# Designing a minibinder for an arginine-rich site on a tetracyclin repressor-like protein

A surface rich in arginine, threonine and histidine poses a chemical problem: its polar groups are already well served by water, and a binder must compensate for the water it displaces. The target here, a Tetracyclin repressor-like C-terminal group 31 domain-containing protein from Actinomycetes, presented such a site.

Target sequence: MPAHDTPAGSAAGPPAGSRAALVADTAIALLAERGLRGLTHRAVDEAAGLPPGSTSNHARTRAALLEATVQRLAVREGRALLPAHHGAGPDGLPSPSGPEELAELLASALHRHLTGDRGLLVARYELALEATRRPELRAPYDRTGTDSFAGPLAGMLRSAGSPDPARHALVLLSWCEGILFTCTAGLFHDTVPSEDELRTDLREMLHGMLRAPTAPGPGDDPA

Starting binder, a helical protein of 83 residues: SMEAEVNDLVERAVESPEPPAAAAAHLKKLLASIPDPEKRRKAASFFLDDIRSYFTPWELRQFAKEADPEDLRLLMEIAREKA

Modelled complex:
């Protein structure tokens, strides 16, 4: 339905919700291809095929554009890591029954993220660094990370039998982030671990986390 | 809006062959076009936020060398207030 204030003769694109997604997705692509410097309102309009001024209508300032991009990126990364499937719990999340199933889910998710659109990871790292310099981006960035990654991971750990899902989610997420960064931008940026290698590592960690305190390895009796 | 107009000027400078010099010229033209001191200060504040987001430290130093001294003085004033 047309809005009352839609300008006559405007080359405005699809409804606001659809355009907002297009703008944010284009911003992600520009961040991945050109870095933070290449992300401008003009570049987004041009790359998205939108009339001049379209991006400014949705995100009036650079800070607003970056925040919208952070939010969209979290949605897309979350879907790449945890696609919808049968047996989803009350929140639409997988409900693994134990460490083996969780390790399989996470290994598949990590491998899919590493072998899929690596531009999502590159864009996220650009935004993460900018959040250290922009207080207005700090809180939205952190909130989306909690809501889209740490929280869901804690829920899956609870389903898998973790007695301390929040603590285990922190440790496991930290390891996952290390793998993603190392294999994308870090020392081993030309390496993609196999799904089997990831599964083995995750299985070892999860069995250590979810076993009795006498299991071998450090940290099996945290304070 | 003023924020959007200032952002567009900064983005055009960033896309130019010599971004620091272009930004200095754009700022001078922008501030000269705003006779109201309160509005001029607000435009300068938006401009400062945007160039800090785009420019490397080296580019900011080059911008400072190219900028009109009165414009730079205003920006430095605003920067101290934000600190």
């Amino acid at each position: 339905m047309p809005a009352h204030d839609t300008p006559a003769g405007s080359a405005a694109g699809p409804p606001a919700g659809s355009r907002a997604a297009l703008v944010a997705d284009t911003a992600i692509a520009l961040l991945a291809e050109r870095g933070l410097r290449g992300l401008t309102h003009r570049a987004v309009d041009e790359a998205a095929g939108l009339p001049p001024g379209s991006t400014s209508n949705h995100a009036r300032t650079r800070a607003a554009l970056l925040e919208a991009t952070v939010q969209r990126l979290a949605v897309r990364e979350g879907r790449a890591l945890l696609p919808a499937h049968h047996g989803a719990g009350p929140d639409g999340l997988p409900s693994p029954s134990g460490p083996e199933e969780l390790a399989e889910l996470l290994a598949s998710a990590l491998h899919r993220h590493l072998t899929g659109d690596r531009g999502l990871l590159v864009a996220r790292y650009e935004l993460a660094l900018e959040a250290t310099r922009r207080p207005e981006l700090r809180a939205p960035y952190d909130r989306t990370g909690t809501d889209s990654f740490a929280g869901p991971l804690a829920g899956m750990l609870r389903s898998a039998g973790s007695p301390d899902p929040a603590r285990h989610a922190l440790v496991l997420l930290s390891w996952c982030e290390g793998i993603l960064f190392t294999c994308t931008a870090g020392l081993f940026h030309d390496t993609v671990p196999s799904e089997d290698e990831l599964r083995t590592d995750l299985r070892e960690m999860l069995h250590g986390m979810l076993r009795a305190p006498t299991a071998p390895g450090p940290g099996d009796d945290p304070a | 809006s003023m924020e959007a107009e200032v952002n567009d000027l900064v983005e055009r400078a960033v896309e130019s062959p010599e971004p620091p010099a272009a930004a200095a010229a754009h700022l001078k033209k922008l501030l000269a076009s705003i006779p109201d001191p309160e509005k001029r200060r607000k435009a300068a504040s938006f401009f400062l936020d945007d160039i800090r987001s785009y420019f490397t430290p080296w580019e900011l130093r080059q911008f400072a060398k190219e900028a009109d001294p009165e414009d730079l003085r205003l920006l430095m004033e605003i920067a101290r207030e934000k600190a």

All structures and binding changes were computed by a model that assessed predicted interfaces, and none was measured. A script chose the substitutions, and each variant was compared with the current lead, the best design up to that point.

## 1. V14Y

In the binder's first helix, Val14 rested against the target's Arg37. Replacing it with tyrosine gave a variant that ranked lower than the start. The model could not place it reliably; perhaps the larger ring did not fit this version of the interface.

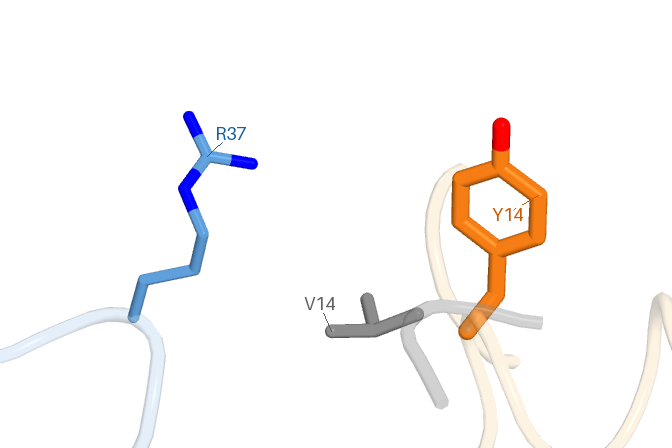
V14Y beside target Arg37, with the old side chain gray, the new one orange and target residues blue. Throughout, dashed lines are the polar contacts of just the one model drawn; the text follows the consensus of the predictions, so the two can differ.

## 2. D50R

D50R reversed the charge of the binder's Asp50, a third-helix residue that only grazed target Arg62. The predicted effect was negative, and no dependable binding arrangement emerged. Repulsion from the target's arginines in this setting was one possible cause.

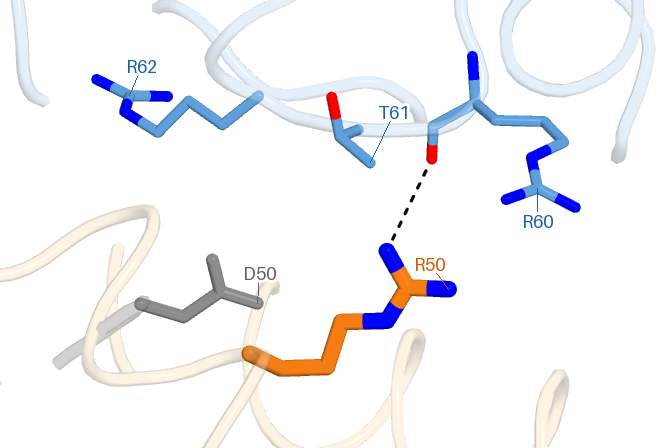
D50R near target Arg60, Thr61 and Arg62.

## 3. E11N

Asparagine replaced Glu11 of the binder's first helix, which lay against target Thr40 and His41 and hydrogen-bonded to both the side chain and backbone of His41. The variant was inferior by the score, and its placement was uncertain. A shorter, neutral amide may have been unable to sustain those bonds.

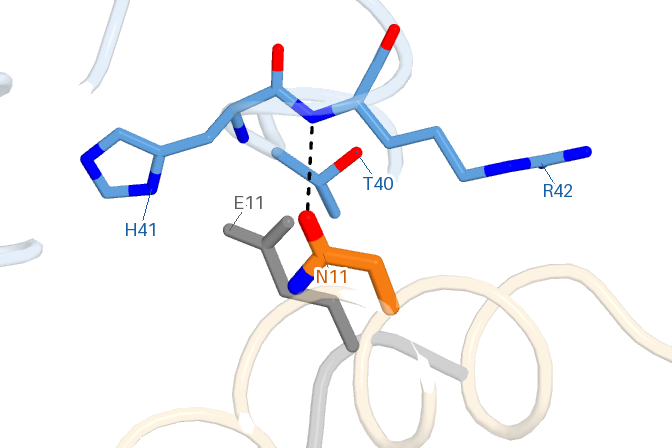
E11N with target Thr40, His41 and Arg42.

## 4. E3K, A4V and V14Y

Three substitutions came together in the binder's first helix. Beforehand, Glu3 leaned on target Thr61, Ala4 brushed Arg60, and Val14 met Arg37. The combination ranked higher and became the current lead.

Tyr14 now nestled among target Arg37, Thr40 and Arg62 and hydrogen-bonded to Arg62, while the binder's Ser53 and Tyr54 lost their hydrogen bonds to that arginine. Lys3 and Val4 made only glancing contact. Since V14Y alone had ranked lower, one or both companions probably helped accommodate the ring.

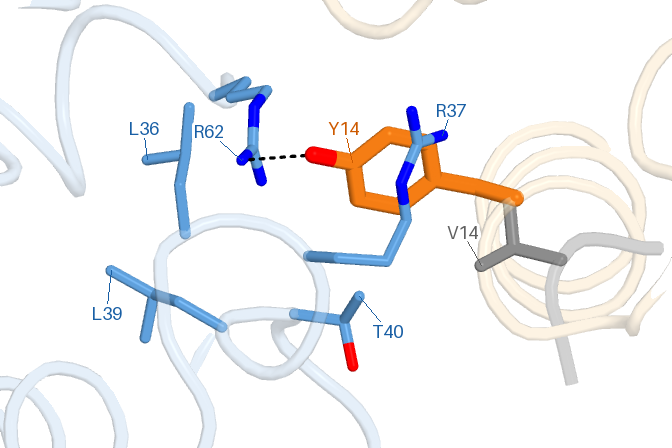
V14Y among target Leu36, Arg37, Leu39, Thr40 and Arg62.

## 5. Y14W, E15R and E59D

These substitutions changed the binder's Tyr14, seated among target Arg37, Thr40 and Arg62; its Glu15, which hydrogen-bonded to Thr40 and formed a salt bridge with Arg42; and its Glu59, paired with Arg37. The predicted loss was large, and the complex could not be modelled with confidence. Arginine facing Arg42 was a plausible culprit, although the bulkier ring and shorter acid may have contributed.

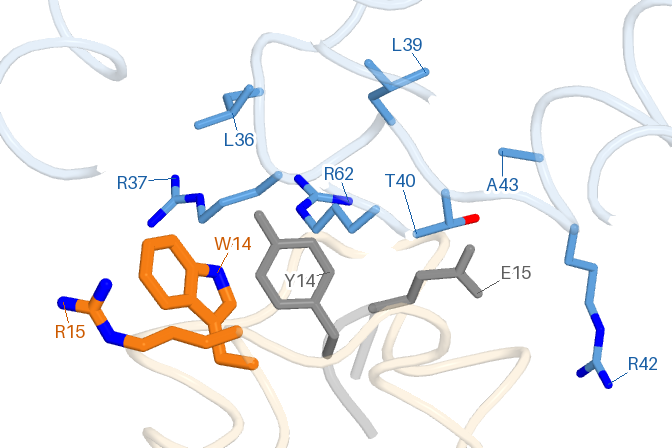
Y14W and E15R near target Arg37, Thr40, Arg42 and Arg62.

## 6. E11D

In the current lead, Glu11 contacted target Thr40 and His41, hydrogen-bonding to the His41 side chain and the backbones of His41 and Arg42. Aspartate kept the charge with one fewer methylene group. This variant ranked far lower and had no reliable placement. At this lead's binding geometry, the shorter acid may have fallen short of its partners.

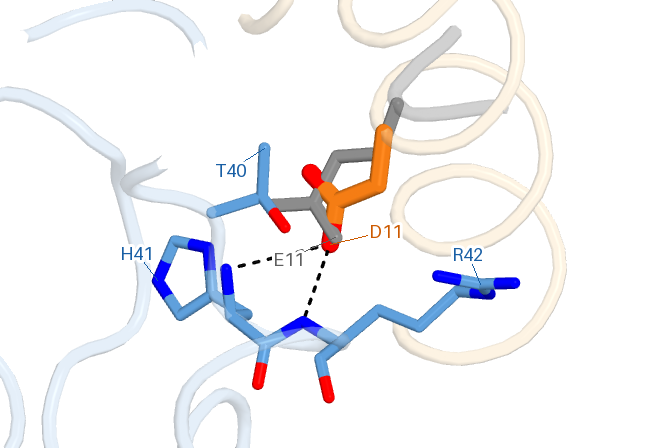
E11D beside target Thr40, His41 and Arg42.

## 7. K3R, R12M and Y54F

Before these substitutions, the binder's Lys3 skimmed target Arg60 and Thr61, its Arg12 lay against the like-charged Arg42, and its Tyr54 rested on Arg62. Together, the three changes had a negative predicted effect.

Arg3 made no lasting contact, Met12 stayed against Arg42, and Phe54 stayed on Arg62 while its backbone bonded to target Arg134. The binder's Tyr14 slipped off Thr40. Such rearrangement may have outweighed any relief of charge repulsion, but no single substitution could be blamed.

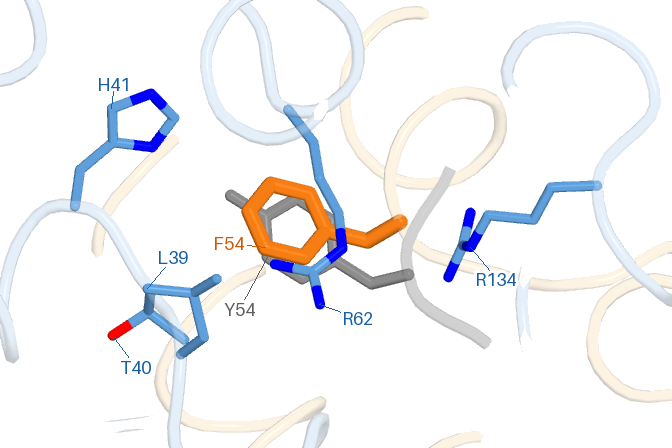
Y54F with target Leu39, Thr40, His41, Arg62 and Arg134.

## 8. E11P

Proline took the place of the binder's Glu11, the hydrogen-bonding partner of target His41 and Arg42. A large predicted loss followed, with no trustworthy structure of the complex. Proline lacks both a carboxylate and a backbone amide hydrogen, so it probably removed those bonds and disturbed the helix too.

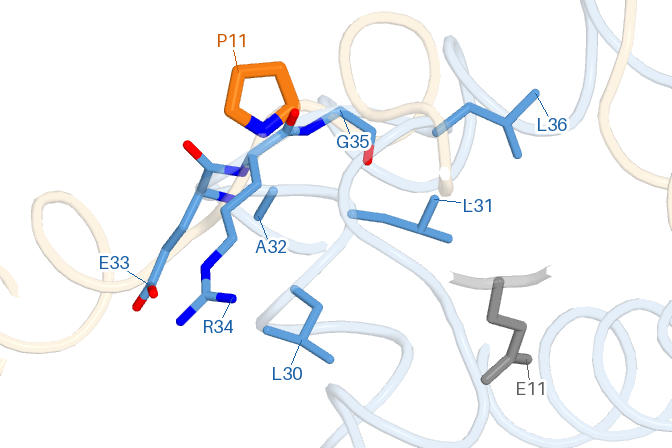
E11P overlaid on the earlier design's pose, with target residues Leu30 through Leu36 drawn.

## 9. Y14S

Y14S removed the binder's ring from among target Arg37, Thr40 and Arg62 while keeping a hydroxyl group. The result was far inferior by the score, and its contacts were uncertain. Serine was presumably too small to fill the space or carry its hydroxyl to Arg62.

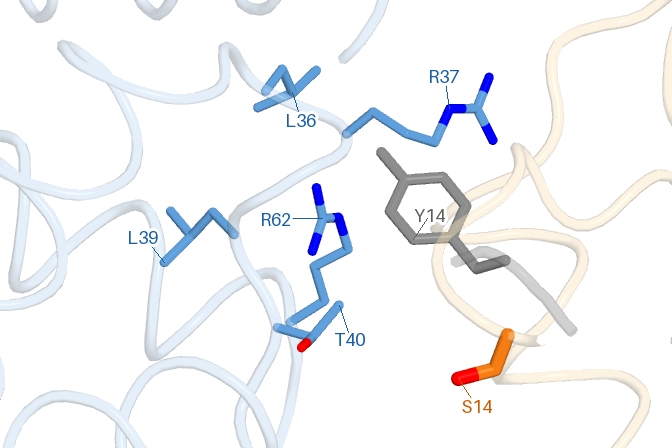
Y14S overlaid on the earlier design's pose, near target Arg37, Thr40 and Arg62.

## 10. E59D

Glu59, in the binder's fourth helix, formed a salt bridge with target Arg37. Shortened to aspartate, this time alone, it gave a predicted loss. Asp59 had no persistent contact with the target, suggesting that the bridge needed glutamate's reach.

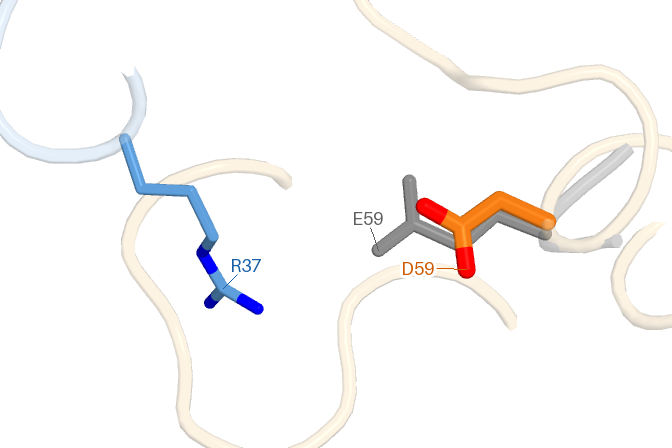
E59D and target Arg37.

## 11. E15L

Leucine replaced the binder's Glu15, which hydrogen-bonded to target Thr40 and paired with the charge of Arg42. The predicted effect was strongly negative. The model found no convincing arrangement, probably because a hydrocarbon side chain could supply neither polar interaction.

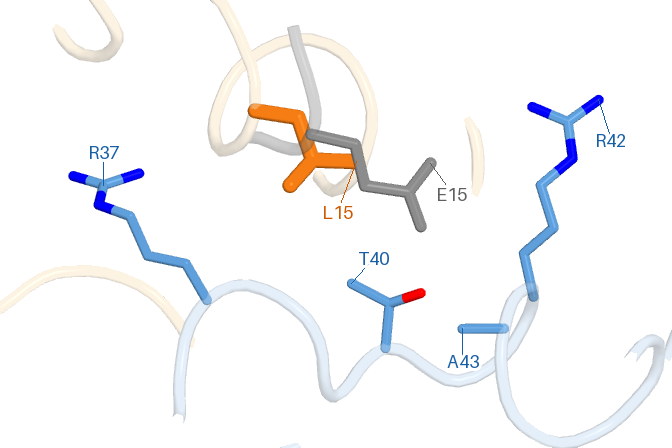
E15L with target Arg37, Thr40, Arg42 and Ala43.

## 12. E11L

E11L put leucine where the binder's Glu11 met target Thr40, His41 and the Arg42 backbone. The variant ranked far lower and could not be positioned with confidence. Because leucine suits helices well, this pointed to the missing carboxylate as the likelier cause.

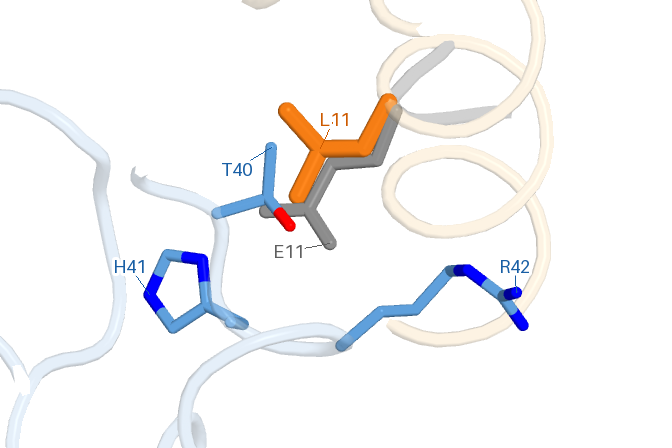
E11L overlaid on the earlier design's pose, beside target Thr40, His41 and Arg42.

## 13. S53D

Ser53, in the binder's third helix, touched target Arg62 and used its backbone to hydrogen-bond to Arg134. With aspartate there, the design was inferior by the score. Both interactions remained and no salt bridge appeared, so the contacts did not explain the loss.

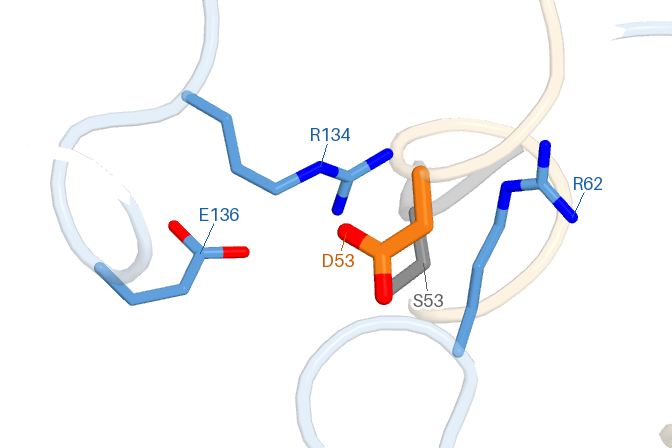
S53D near target Arg62, Arg134 and Glu136.

## 14. D50R

D50R returned on the lead carrying E3K, A4V and V14Y, where Asp50 had no consistent target contact. It brought a predicted gain, and this variant became the current lead.

Arg50 hydrogen-bonded to target His41 and the backbone of Arg60, and the binder shifted. Its Tyr14 gained a bond to Arg134 and its Glu15 backbone one to Arg37, while its Glu11 released the His41 side chain. The contrast with variant 2 suggested that the earlier substitutions let the long arginine find suitable partners.

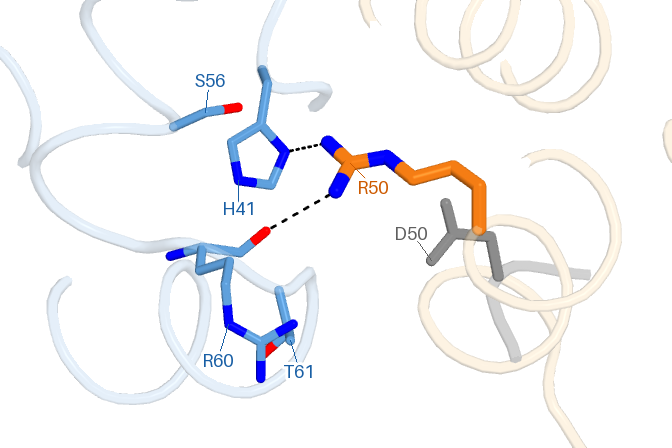
D50R with target His41, Ser56, Arg60 and Thr61.

## 15. S53E

In the new lead, Ser53 hydrogen-bonded to the backbone of target Arg62. Substituting glutamate caused a large predicted loss. Glu53 lay against target Thr61 and bonded through its backbone to Arg134, while the binder lost the bond from Tyr14 to Arg134 and those from the Glu15 and Ser16 backbones to Arg37. The larger side chain may have nudged the binder out of alignment.

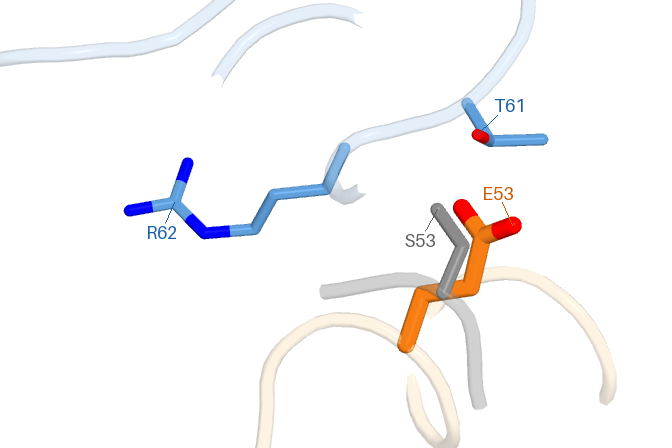
S53E beside target Thr61 and Arg62.

## 16. E11D

E11D was repeated with Arg50 present. Here the binder's Glu11 contacted target Thr40, His41 and Arg42 but hydrogen-bonded only to the backbones of the latter two. The variant was far superior by the score and was kept.

Asp11 preserved both backbone bonds, and new contacts joined the binder's Asp8, Tyr14 and Arg50 to target Arg42, Thr40 and His41, respectively. Only D50R distinguished this design from variant 6. With Arg50 engaging the His41 side chain, glutamate's length may have become unnecessary, letting the shorter acid fit more snugly.

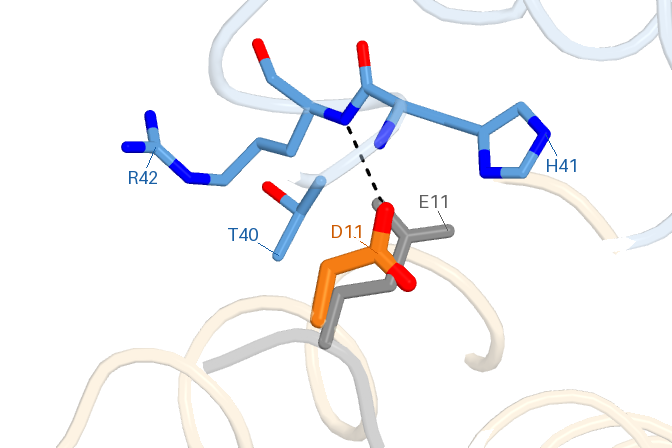
E11D with target Thr40, His41 and Arg42.

## What the predictions favored

Variant 16, carrying E3K, A4V, E11D, V14Y and D50R, was the best overall. It ranked far higher than the start and had a confidently predicted interface.

Final sequence: SMKVEVNDLVDRAYESPEPPAAAAAHLKKLLASIPDPEKRRKAASFFLDRIRSYFTPWELRQFAKEADPEDLRLLMEIAREKA

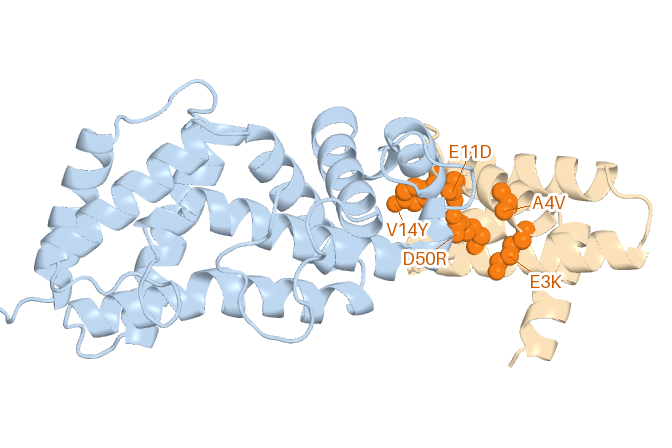
The final complex, with the target pale blue, the binder pale orange and side chains that differ from the start as orange spheres.

The predictions favored acids at binder positions 11 and 15, facing the target's Thr40, His41 and Arg42. Glu15 supplied a salt bridge, while position 11 bonded to backbone and did best as glutamate without Arg50 and aspartate with it. In the company of Lys3 and Val4, they also favored tyrosine at 14, between target Arg37 and Arg62, and then arginine at 50, which finally reached His41 and Ser56. A small serine at 53 and Tyr54, which was never changed alone, completed the contacts around Arg62.

They disfavored neutral replacements at 11, leucine at 15, serine at 14 and acids at 53. Shortening Glu59 also ranked lower, although its salt bridge was absent from the final interface. Despite the target's many arginines, negative charge was favored only in particular places, and a substitution that ranked lower on one design could rank higher once other positions had changed.